# Substitutions in an antibody Fv against an Acinetobacter CDI immunity protein

The target is a CDI immunity protein domain-containing protein from Acinetobacter.

Target sequence: MWLENVQNYYFVNGYHDLYHILKETISTNKMNYLNILFHISNGYGITSSEGCGFGLEQDYDHPEEFINIQFFMGDMQSSTMELCNFFETLVKTSECYLDTYPTDKKKIHEYIDKIRQKYT

Starting Fv, numbered sequentially along each chain: VH: QVQLVQSGAEVKKPGASVKVSCKGSGYNFTSGHLHWVRQAPGQRLEWIGEIDPLVGDTKYNQKFKGRVTLTVDISASTAYMELSSLRSEDTAVYYCAREDFENFSDLALEIWGQGTLVTVSS VL: DVVMTQSPLSLPVTPGEPASISCRSSQSVVANNGINLLNWYLQKPGQSPQLLIYGASNRASGVPDRFSGSGSGTDFTLKISRVEAEDVGVYYCMQSLKFPFTFGQGTKVEIK

The predicted pose of the binder on its target:
């Protein structure tokens, strides 16, 4: 699976929750990576088939209260992640994706630009 | 019109560095990757690397690993290629070329700069 | 690296006659979506390269319809139905599926 080629980047930086959420969501065919980026670019988080996930500003009743990524496992909060690190991690992950799926370059670039405008 | 304009010819001694500029105009500078390609006299075209101006990410041909650095200045709509530790075999015309994301995604180099001759001689 | 091999390397032609250039890659250049990431460029004397064909068979903007590309997988062909004086130069194929992007040796087309 292509995502495993970026696993070391996630684990060295302590982004285990995000890695596992992405891996489970993609490997179970709940969403592919383009669908994940599309949702994030519109301000929505994702939830894996195991009920682990995160929200973004559009998942909040009051979007202005959204300040960082809070990962959950069922009804329990796990780790947190700053938005700048979230964006940087998505850029790195997208580079890895494009090594396998180079013809998706236009869509990846479009979604990453929207995410950059929102969170950087 | 979409255009890439490069800096002028350079003459360098072995061991020096060269920095070639490539200014884009007539398009959204961040809407495509910029590539660098060189051609030594009488030789085939050789891909050096690419940069995504939007996020600054680079890919390099491993042949040039450690000697080439690609950068951009978005506010000036200008990309740069710096090649260090120059050798006589680095004598070539260096091109920048644009991969357009807006019209197609077939990873073709649609627009090319005019080329910059770099001569390395002792 | 994907090796791109062109033939012939030199192609003298009479104006008005057809020309055909072969390009072969050492491995498939087909992306996951079925697109052949194989492009053709013309470098006229003293000029920078210009894109002729992308995706093996699509003409770039402003390229005359006498130019056509065909092939798939590892074997590709560029055809010029009627060579004109302005078509002289060196033709290169390039694959863009795998890094580094690689070019063929070039085919010099000249009027005899």
């Amino acid at each position: 699976m292509w995502l495993e080629n970026v696993q070391n980047y996630y684990f060295v930086n302590g982004y285990h929750d995000l890695y596992h959420i992405l891996k489970e969501t993609i490997s179970t065919n709940k969403m592919n990576y383009l669908n994940i980026l599309f949702h994030i670019s519109n301000g929505y988080g994702i939830t894996s088939s195991e009920g682990c996930g995160f929200g973004l500003e559009q998942d909040y009743d009051h979007p202005e209260e959204f300040i960082n990524i809070q990962f959950f496992m069922g009804d329990m909060q796990s780790s947190t992640m700053e938005l700048c690190n979230f964006f940087e991690t998505l850029v790195k992950t997208s580079e890895c994706y494009l090594d396998t799926y180079p013809t998706d370059k236009k869509k990846i670039h479009e979604y990453i630009d929207k995410i950059r405008q929102k969170y950087t | 019109q979409v255009q890439l304009v490069q800096s002028g010819a350079e003459v360098k001694k072995p061991g020096a560095s060269v920095k070639v500029s490539c200014k884009g105009s007539g398009y959204n500078f961040t809407s495509g990757h910029l590539h660098w390609v060189r051609q030594a006299p009488g030789q085939r075209l050789e891909w050096i690397g690419e940069i995504d101006p939007l996020v600054g990410d680079t890919k390099y041909n491993q042949k040039f690993k450690g000697r080439v650095t690609l950068t951009v200045d978005i506010s000036a709509s200008t990309a740069y290629m710096e090649l260090s530790s120059l050798r006589s075999e680095d004598t070539a015309v260096y091109y920048c070329a644009r991969e357009d994301f807006e019209n197609f995604s077939d990873l073709a180099l649609e627009i090319w700069g005019q080329g910059t001759l770099v001569t390395v001689s002792s | 690296d994907v090796v791109m091999t062109q033939s012939p390397l030199s192609l003298p032609v009479t104006p008005g006659e057809p020309a055909s250039i072969s390009c072969r890659s050492s491995q498939s250049v087909v992306a996951n979506n079925g697109i052949n990431l194989l492009n053709w460029y013309l470098q006229k004397p003293g000029q920078s390269p210009q894109l002729l064909i992308y995706g093996a068979s699509n003409r770039a903007s402003g390229v005359p319809d006498r130019f056509s590309g065909s092939g798939s997988g590892t074997d590709f062909t560029l055809k010029i139905s009627r060579v004109e004086a302005e078509d002289v130069g060196v033709y290169y194929c390039m694959q863009s599926l795998k890094f580094p992007f690689t070019f063929g040796q070039g085919t010099k087309v000249e009027i005899k």

All structures and changes in binding described here are computed predictions, not measurements.

## Contacts from target Thr100 to Lys106

Step 1 makes heavy-chain H33M, replacing a histidine that lies against target Lys105 and hydrogen-bonds to it. The prediction is that this is probably a worse binder than the start, which is retained. The variant cannot be placed reliably, but flexible methionine may be a poor substitute for a flat ring.

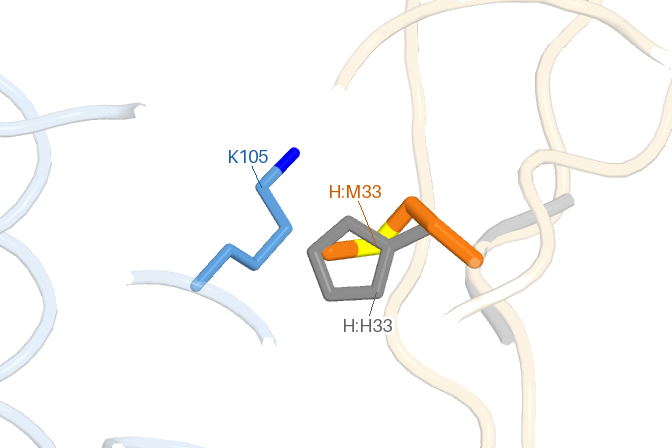
Heavy-chain H33M beside target Lys105, with the old side chain gray, the new one orange and the target blue. Here and below, any dashes link polar atoms that lie close in one sampled model; the discussion ignores those that don't recur across predictions.

Step 2 makes light-chain N32D. The asparagine hydrogen-bonds to the backbone of target Thr100 and rests against target Tyr101. For this variant, predicted affinity falls relative to the start. Its geometry is uncertain, though aspartate's inability to donate a hydrogen bond to a backbone carbonyl could explain the loss.

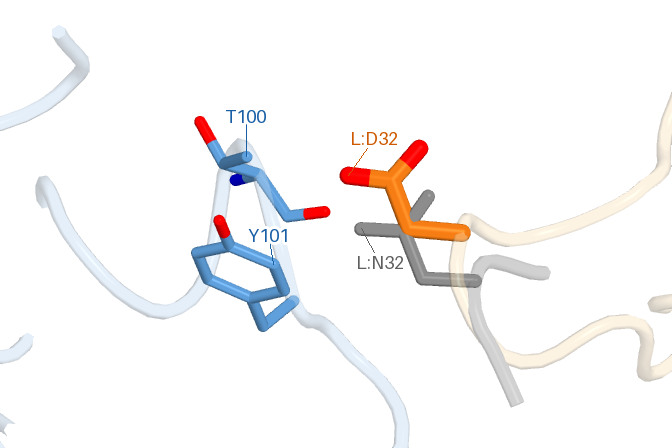
Light-chain N32D with target Thr100 and Tyr101.

Step 3, heavy-chain N103G, removes a CDR-H3 side chain that has no consistent target contact. The predicted effect on binding is favorable, and this becomes the best design so far. Heavy-chain Gly103 and Ser105 gain backbone hydrogen bonds to target Lys106, while heavy-chain Phe101 and Leu107 gain packing against target Lys106 and Thr103, respectively. Glycine's backbone freedom probably lets the loop settle closer.

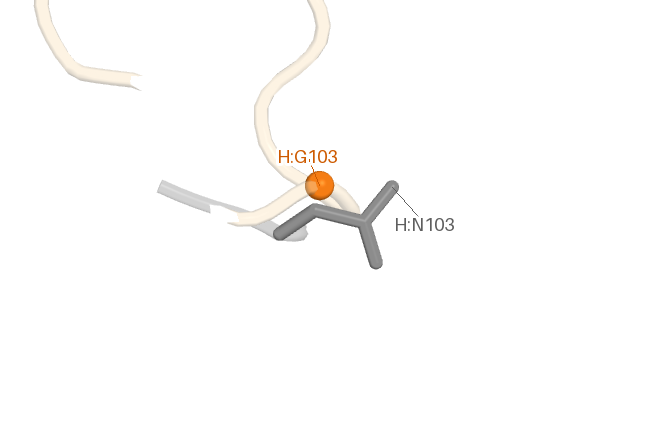
Heavy-chain N103G, with no target residue near enough to draw.

## The CDR-H2 side

Step 4 makes heavy-chain T58R, at a threonine that does not steadily touch the target. The model marks it as probably a much worse binder, and it is dropped. No dependable structure emerges, and the contacts do not explain the loss.

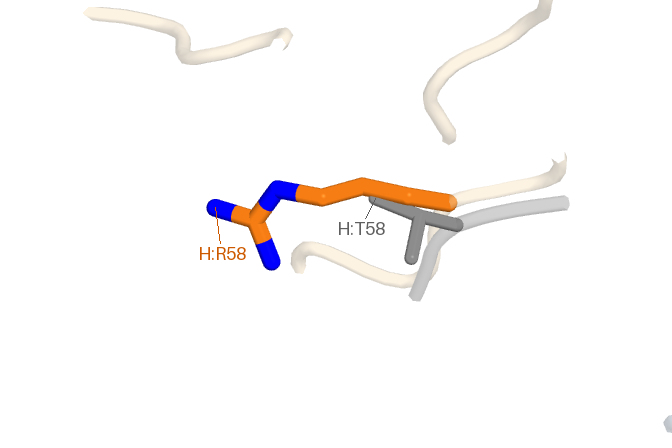
Heavy-chain T58R, with no target residue within drawing range.

Step 5, heavy-chain D57V, replaces an aspartate close to the similarly charged target Glu95. Predicted affinity rises relative to the best design so far, and the substitution is kept. Valine packs against Glu95, probably exchanging charge repulsion for contact with the glutamate's hydrocarbon portion.

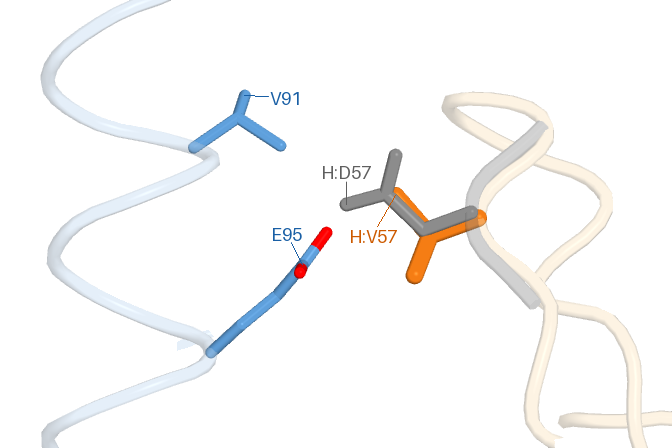
Heavy-chain D57V with target Val91 and Glu95.

Step 6 makes heavy-chain D52N, at an aspartate that only grazes target His109. The computed effect on binding is strongly detrimental, so aspartate stays. The variant's placement is unreliable, but because the two side chains are alike in shape, the charge or the second acceptor oxygen probably matters.

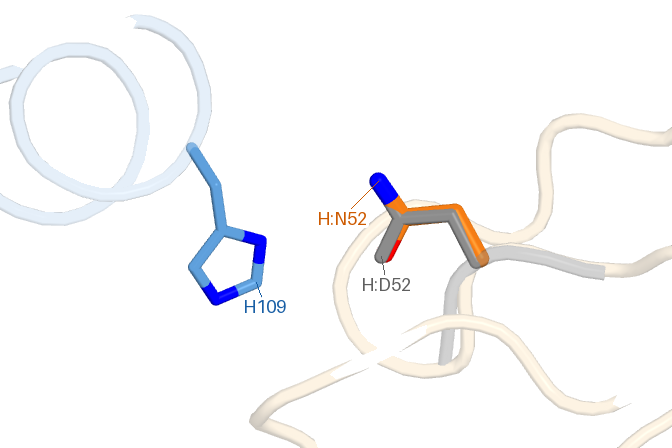
Heavy-chain D52N near target His109, with the variant laid onto the earlier design's pose.

## Around target Lys105 and Thr103

Step 7, heavy-chain E99D, shortens a glutamate that packs against target Lys105 and forms a salt bridge with it. The prediction points to a much worse binder, and glutamate is retained. Although no trustworthy pose results, the charge is unchanged, which suggests that reach is important.

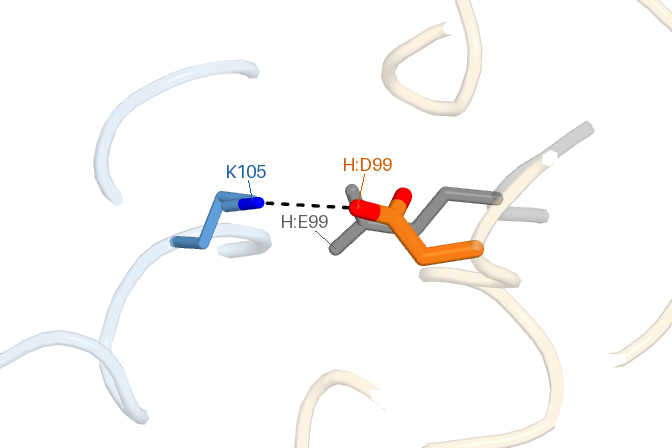
Heavy-chain E99D with target Lys105.

Step 8 combines heavy-chain H33Y and F104D. His33 packs against and hydrogen-bonds to target Lys105, while Phe104 just brushes target Lys106. For the double variant, predicted affinity rises, and both substitutions are carried forward. Tyr33 keeps the packing without the hydrogen bond, and Asp104 makes no lasting contact. Heavy-chain Asp52 gains a hydrogen bond to target His109, while heavy-chain Ser105 loses its bond to Lys106. The larger ring may seat this region better, but this step cannot separate the two substitutions.

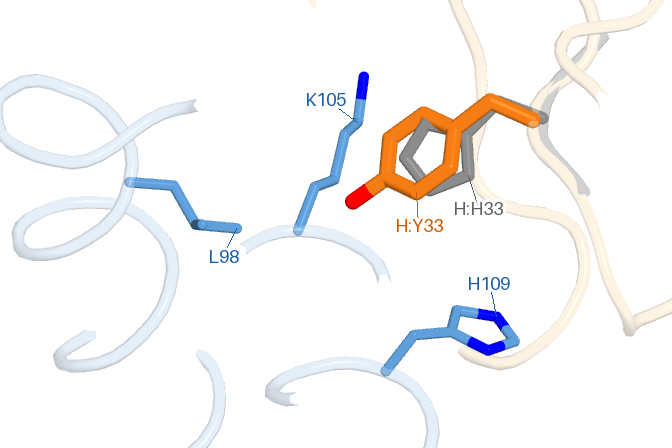
Heavy-chain H33Y with target Leu98, Lys105 and His109.

Step 9 pairs heavy-chain E99N with light-chain L37A, changing the glutamate bridged to target Lys105 and a leucine resting on target Thr103. The predicted effect is strongly detrimental, and neither is kept. Asn99 hardly reaches Lys105, and Ala37 has no regular contact. Heavy-chain Gly103 also loses its bond to target Lys106, and heavy-chain Leu107 its packing against Thr103 and Lys105. The missing charge, the missing bulk or both could be responsible.

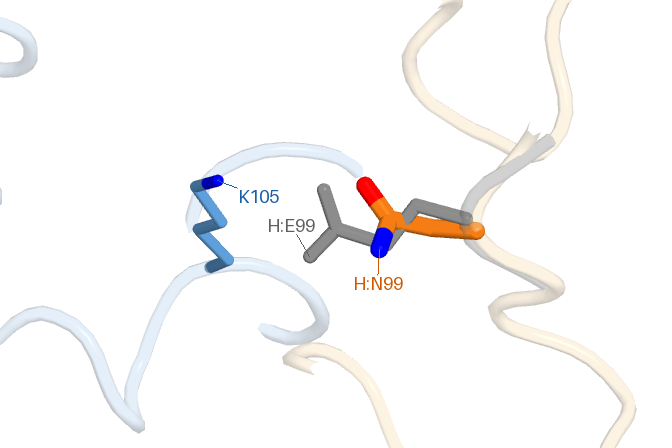
Heavy-chain E99N with target Lys105.

Step 10 makes light-chain L37F alone, enlarging the leucine that meets target Thr103. By prediction, this is probably a much worse binder, and leucine stays. Phenylalanine still touches Thr103, but heavy-chain Leu107 loses target Pro102 and Thr103, and light-chain Asn32 loses its bond to target Thr100. The ring appears to keep its own contact at its neighbors' expense.

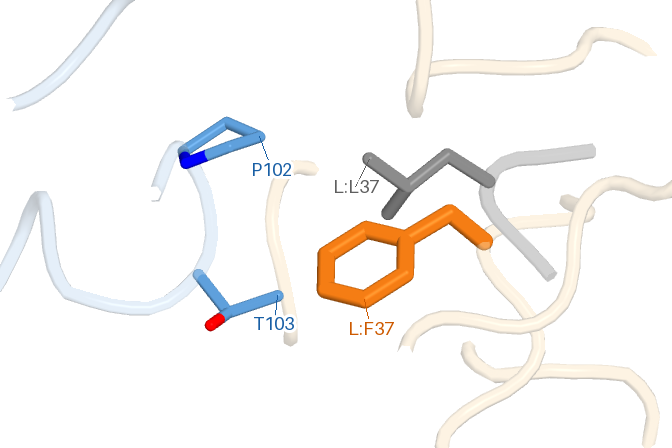
Light-chain L37F with target Pro102 and Thr103.

Step 11, heavy-chain L107V, shortens a leucine that lies across target Pro102, Thr103 and Lys105. Predicted affinity falls far below that of the best design so far. Valine only skims Pro102 and Lys105, heavy-chain Gly103 loses its bond to target Lys106, and heavy-chain Val55 parts from target Phe87. Valine seems too short to fill this space, which may unsettle the wider interface.

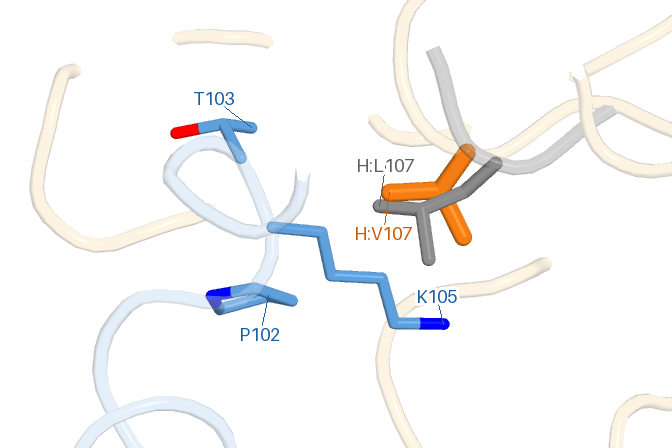
Heavy-chain L107V with target Pro102, Thr103 and Lys105.

## Along the target's helices

Step 12 makes heavy-chain V55G, removing a side chain that sits against target Phe87 and Val91. The modelled effect on binding is strongly detrimental, so valine remains. Glycine holds no stable contact, presumably leaving this hydrophobic patch uncovered.

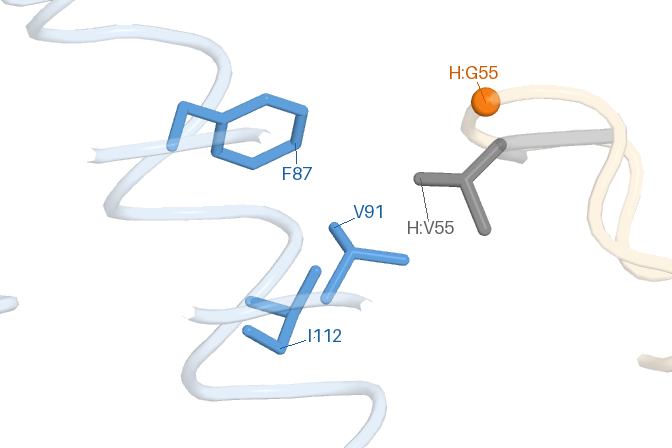
Heavy-chain V55G with target Phe87, Val91 and Ile112.

Step 13, heavy-chain Y33H, returns the tyrosine lying against target Lys105 to histidine while leaving heavy-chain Asp104 in place. The result is predicted to be a worse binder, and tyrosine stays. Histidine recovers its hydrogen bond to Lys105, but heavy-chain Asp52 loses its bond to target His109. This comparison isolates a benefit from tyrosine, perhaps because its ring covers the lysine while helping to position Asp52.

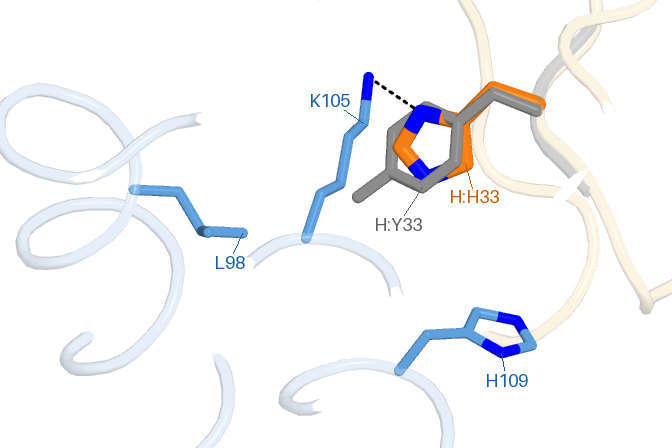
Heavy-chain Y33H with target Leu98, Lys105 and His109.

Step 14 makes heavy-chain T30R, where threonine has a backbone hydrogen bond to target His109. Predicted affinity stays about level, and the substitution is not adopted. Arginine preserves that bond and packs against target Arg116, but repulsion between the two positive charges may cancel the benefit.

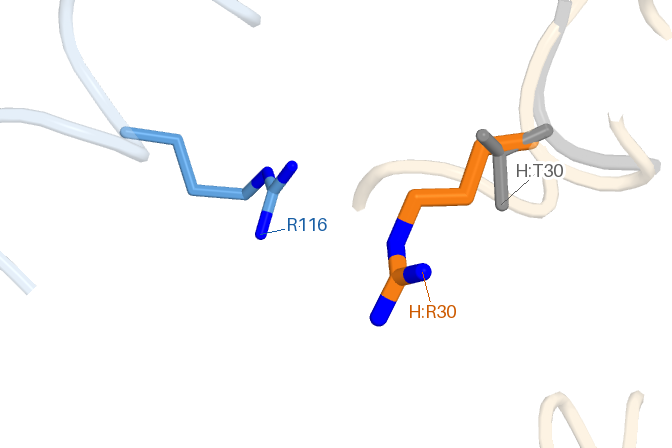
Heavy-chain T30R with target Arg116.

## CDR-H3 and the light-chain loops

Step 15, heavy-chain L107F, enlarges the leucine spanning target Pro102, Thr103 and Lys105. The predicted effect on binding is detrimental, and leucine is retained. Phenylalanine touches the same residues, but heavy-chain Glu50 loses its salt bridge to Lys105, heavy-chain Glu99 its packing there, and light-chain Asn32 its packing against target Tyr101. Together with the valine result, this suggests a space sized for leucine.

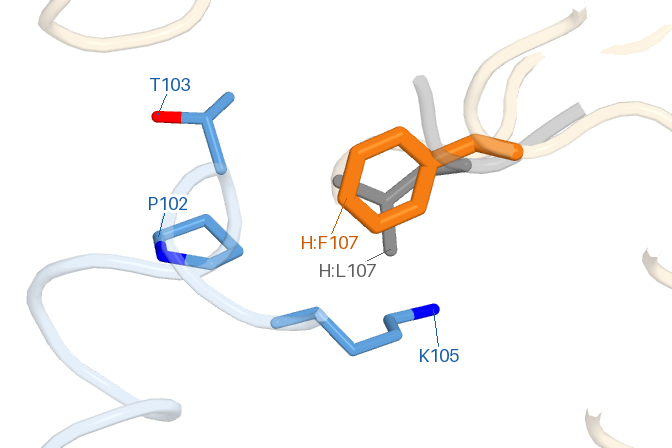
Heavy-chain L107F with target Pro102, Thr103 and Lys105.

Step 16 makes light-chain L37H, putting a polar ring where leucine meets target Thr103. The calculation indicates that this is probably a much worse binder, and it is set aside. Histidine keeps that contact, and light-chain Phe99 now reaches target Pro102. However, heavy-chain Leu107 loses Pro102, and light-chain Asn32 loses target Thr100 and Tyr101. As with phenylalanine, a rigid ring here seems to displace its neighbors.

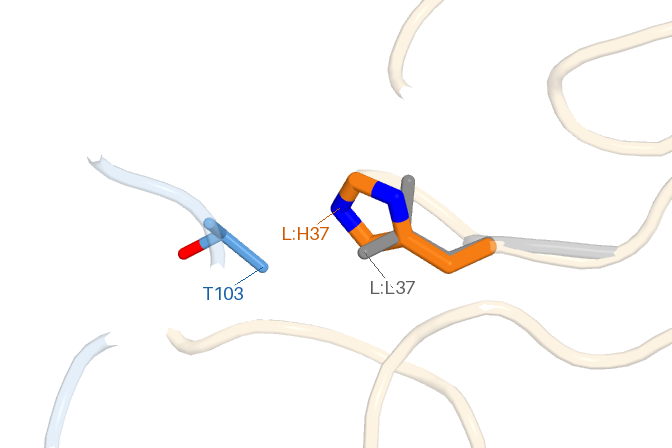
Light-chain L37H near target Thr103, with the old binder laid onto the new pose.

Step 17, light-chain F101W, enlarges a CDR-L3 phenylalanine with no persistent target contact. Predicted affinity rises relative to the best design so far, and the substitution is kept. Tryptophan lightly touches target Lys105, heavy-chain Ser105 regains its backbone hydrogen bond to target Lys106, and heavy-chain Leu107 gives up its packing against Lys105. With so little direct contact, the gain may come from repositioning CDR-H3.

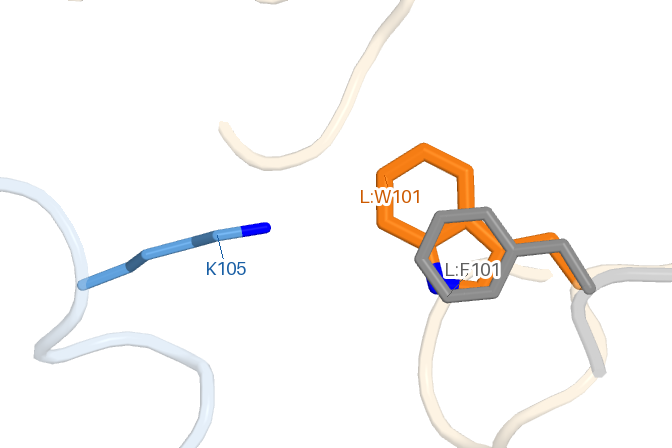
Light-chain F101W with target Lys105.

## The whole interface

The best design overall carries heavy-chain H33Y, D57V, N103G and F104D with light-chain F101W. It is predicted to bind far better than the start, and its interface is modelled with confidence.

Final sequence: VH: QVQLVQSGAEVKKPGASVKVSCKGSGYNFTSGYLHWVRQAPGQRLEWIGEIDPLVGVTKYNQKFKGRVTLTVDISASTAYMELSSLRSEDTAVYYCAREDFEGDSDLALEIWGQGTLVTVSS VL: DVVMTQSPLSLPVTPGEPASISCRSSQSVVANNGINLLNWYLQKPGQSPQLLIYGASNRASGVPDRFSGSGSGTDFTLKISRVEAEDVGVYYCMQSLKFPWTFGQGTKVEIK

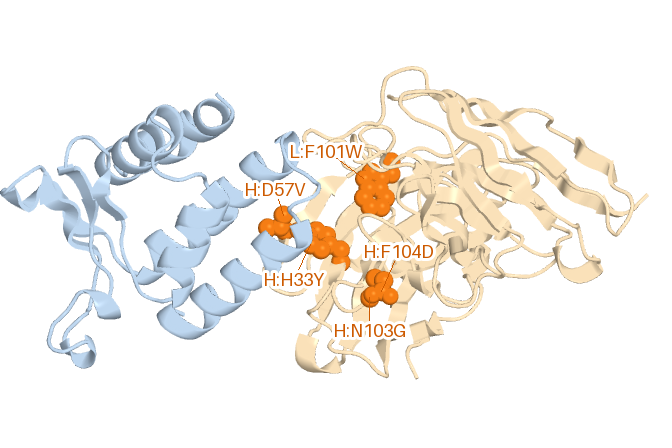
The final complex, with the target pale blue, the binder pale orange and side chains that differ from the start as orange spheres.

The predictions favor surrounding target Lys105 with acidic and aromatic side chains. Heavy-chain Glu50 and Glu99 supply salt bridges, with glutamate's full length preferred at 99, while tyrosine is favored at heavy-chain 33 and tryptophan at light-chain 101. Glycine at heavy-chain 103 appears to let CDR-H3 engage target Lys106.

Along the helices, they favor heavy-chain Val55 against target Phe87 and Val91, uncharged heavy-chain Val57 beside target Glu95, and heavy-chain Asp52 facing target His109. The target stretch from Thr100 to Thr103 is best matched by a hydrogen-bond donor at light-chain 32 and leucines at light-chain 37 and heavy-chain 107.

They disfavor rings in place of either leucine, shorter side chains at heavy-chain 55, 99 or 107, an acid beside target Glu95, and arginine at heavy-chain 58. On this surface, keeping a residue's own contact is often not enough if its neighbors lose theirs.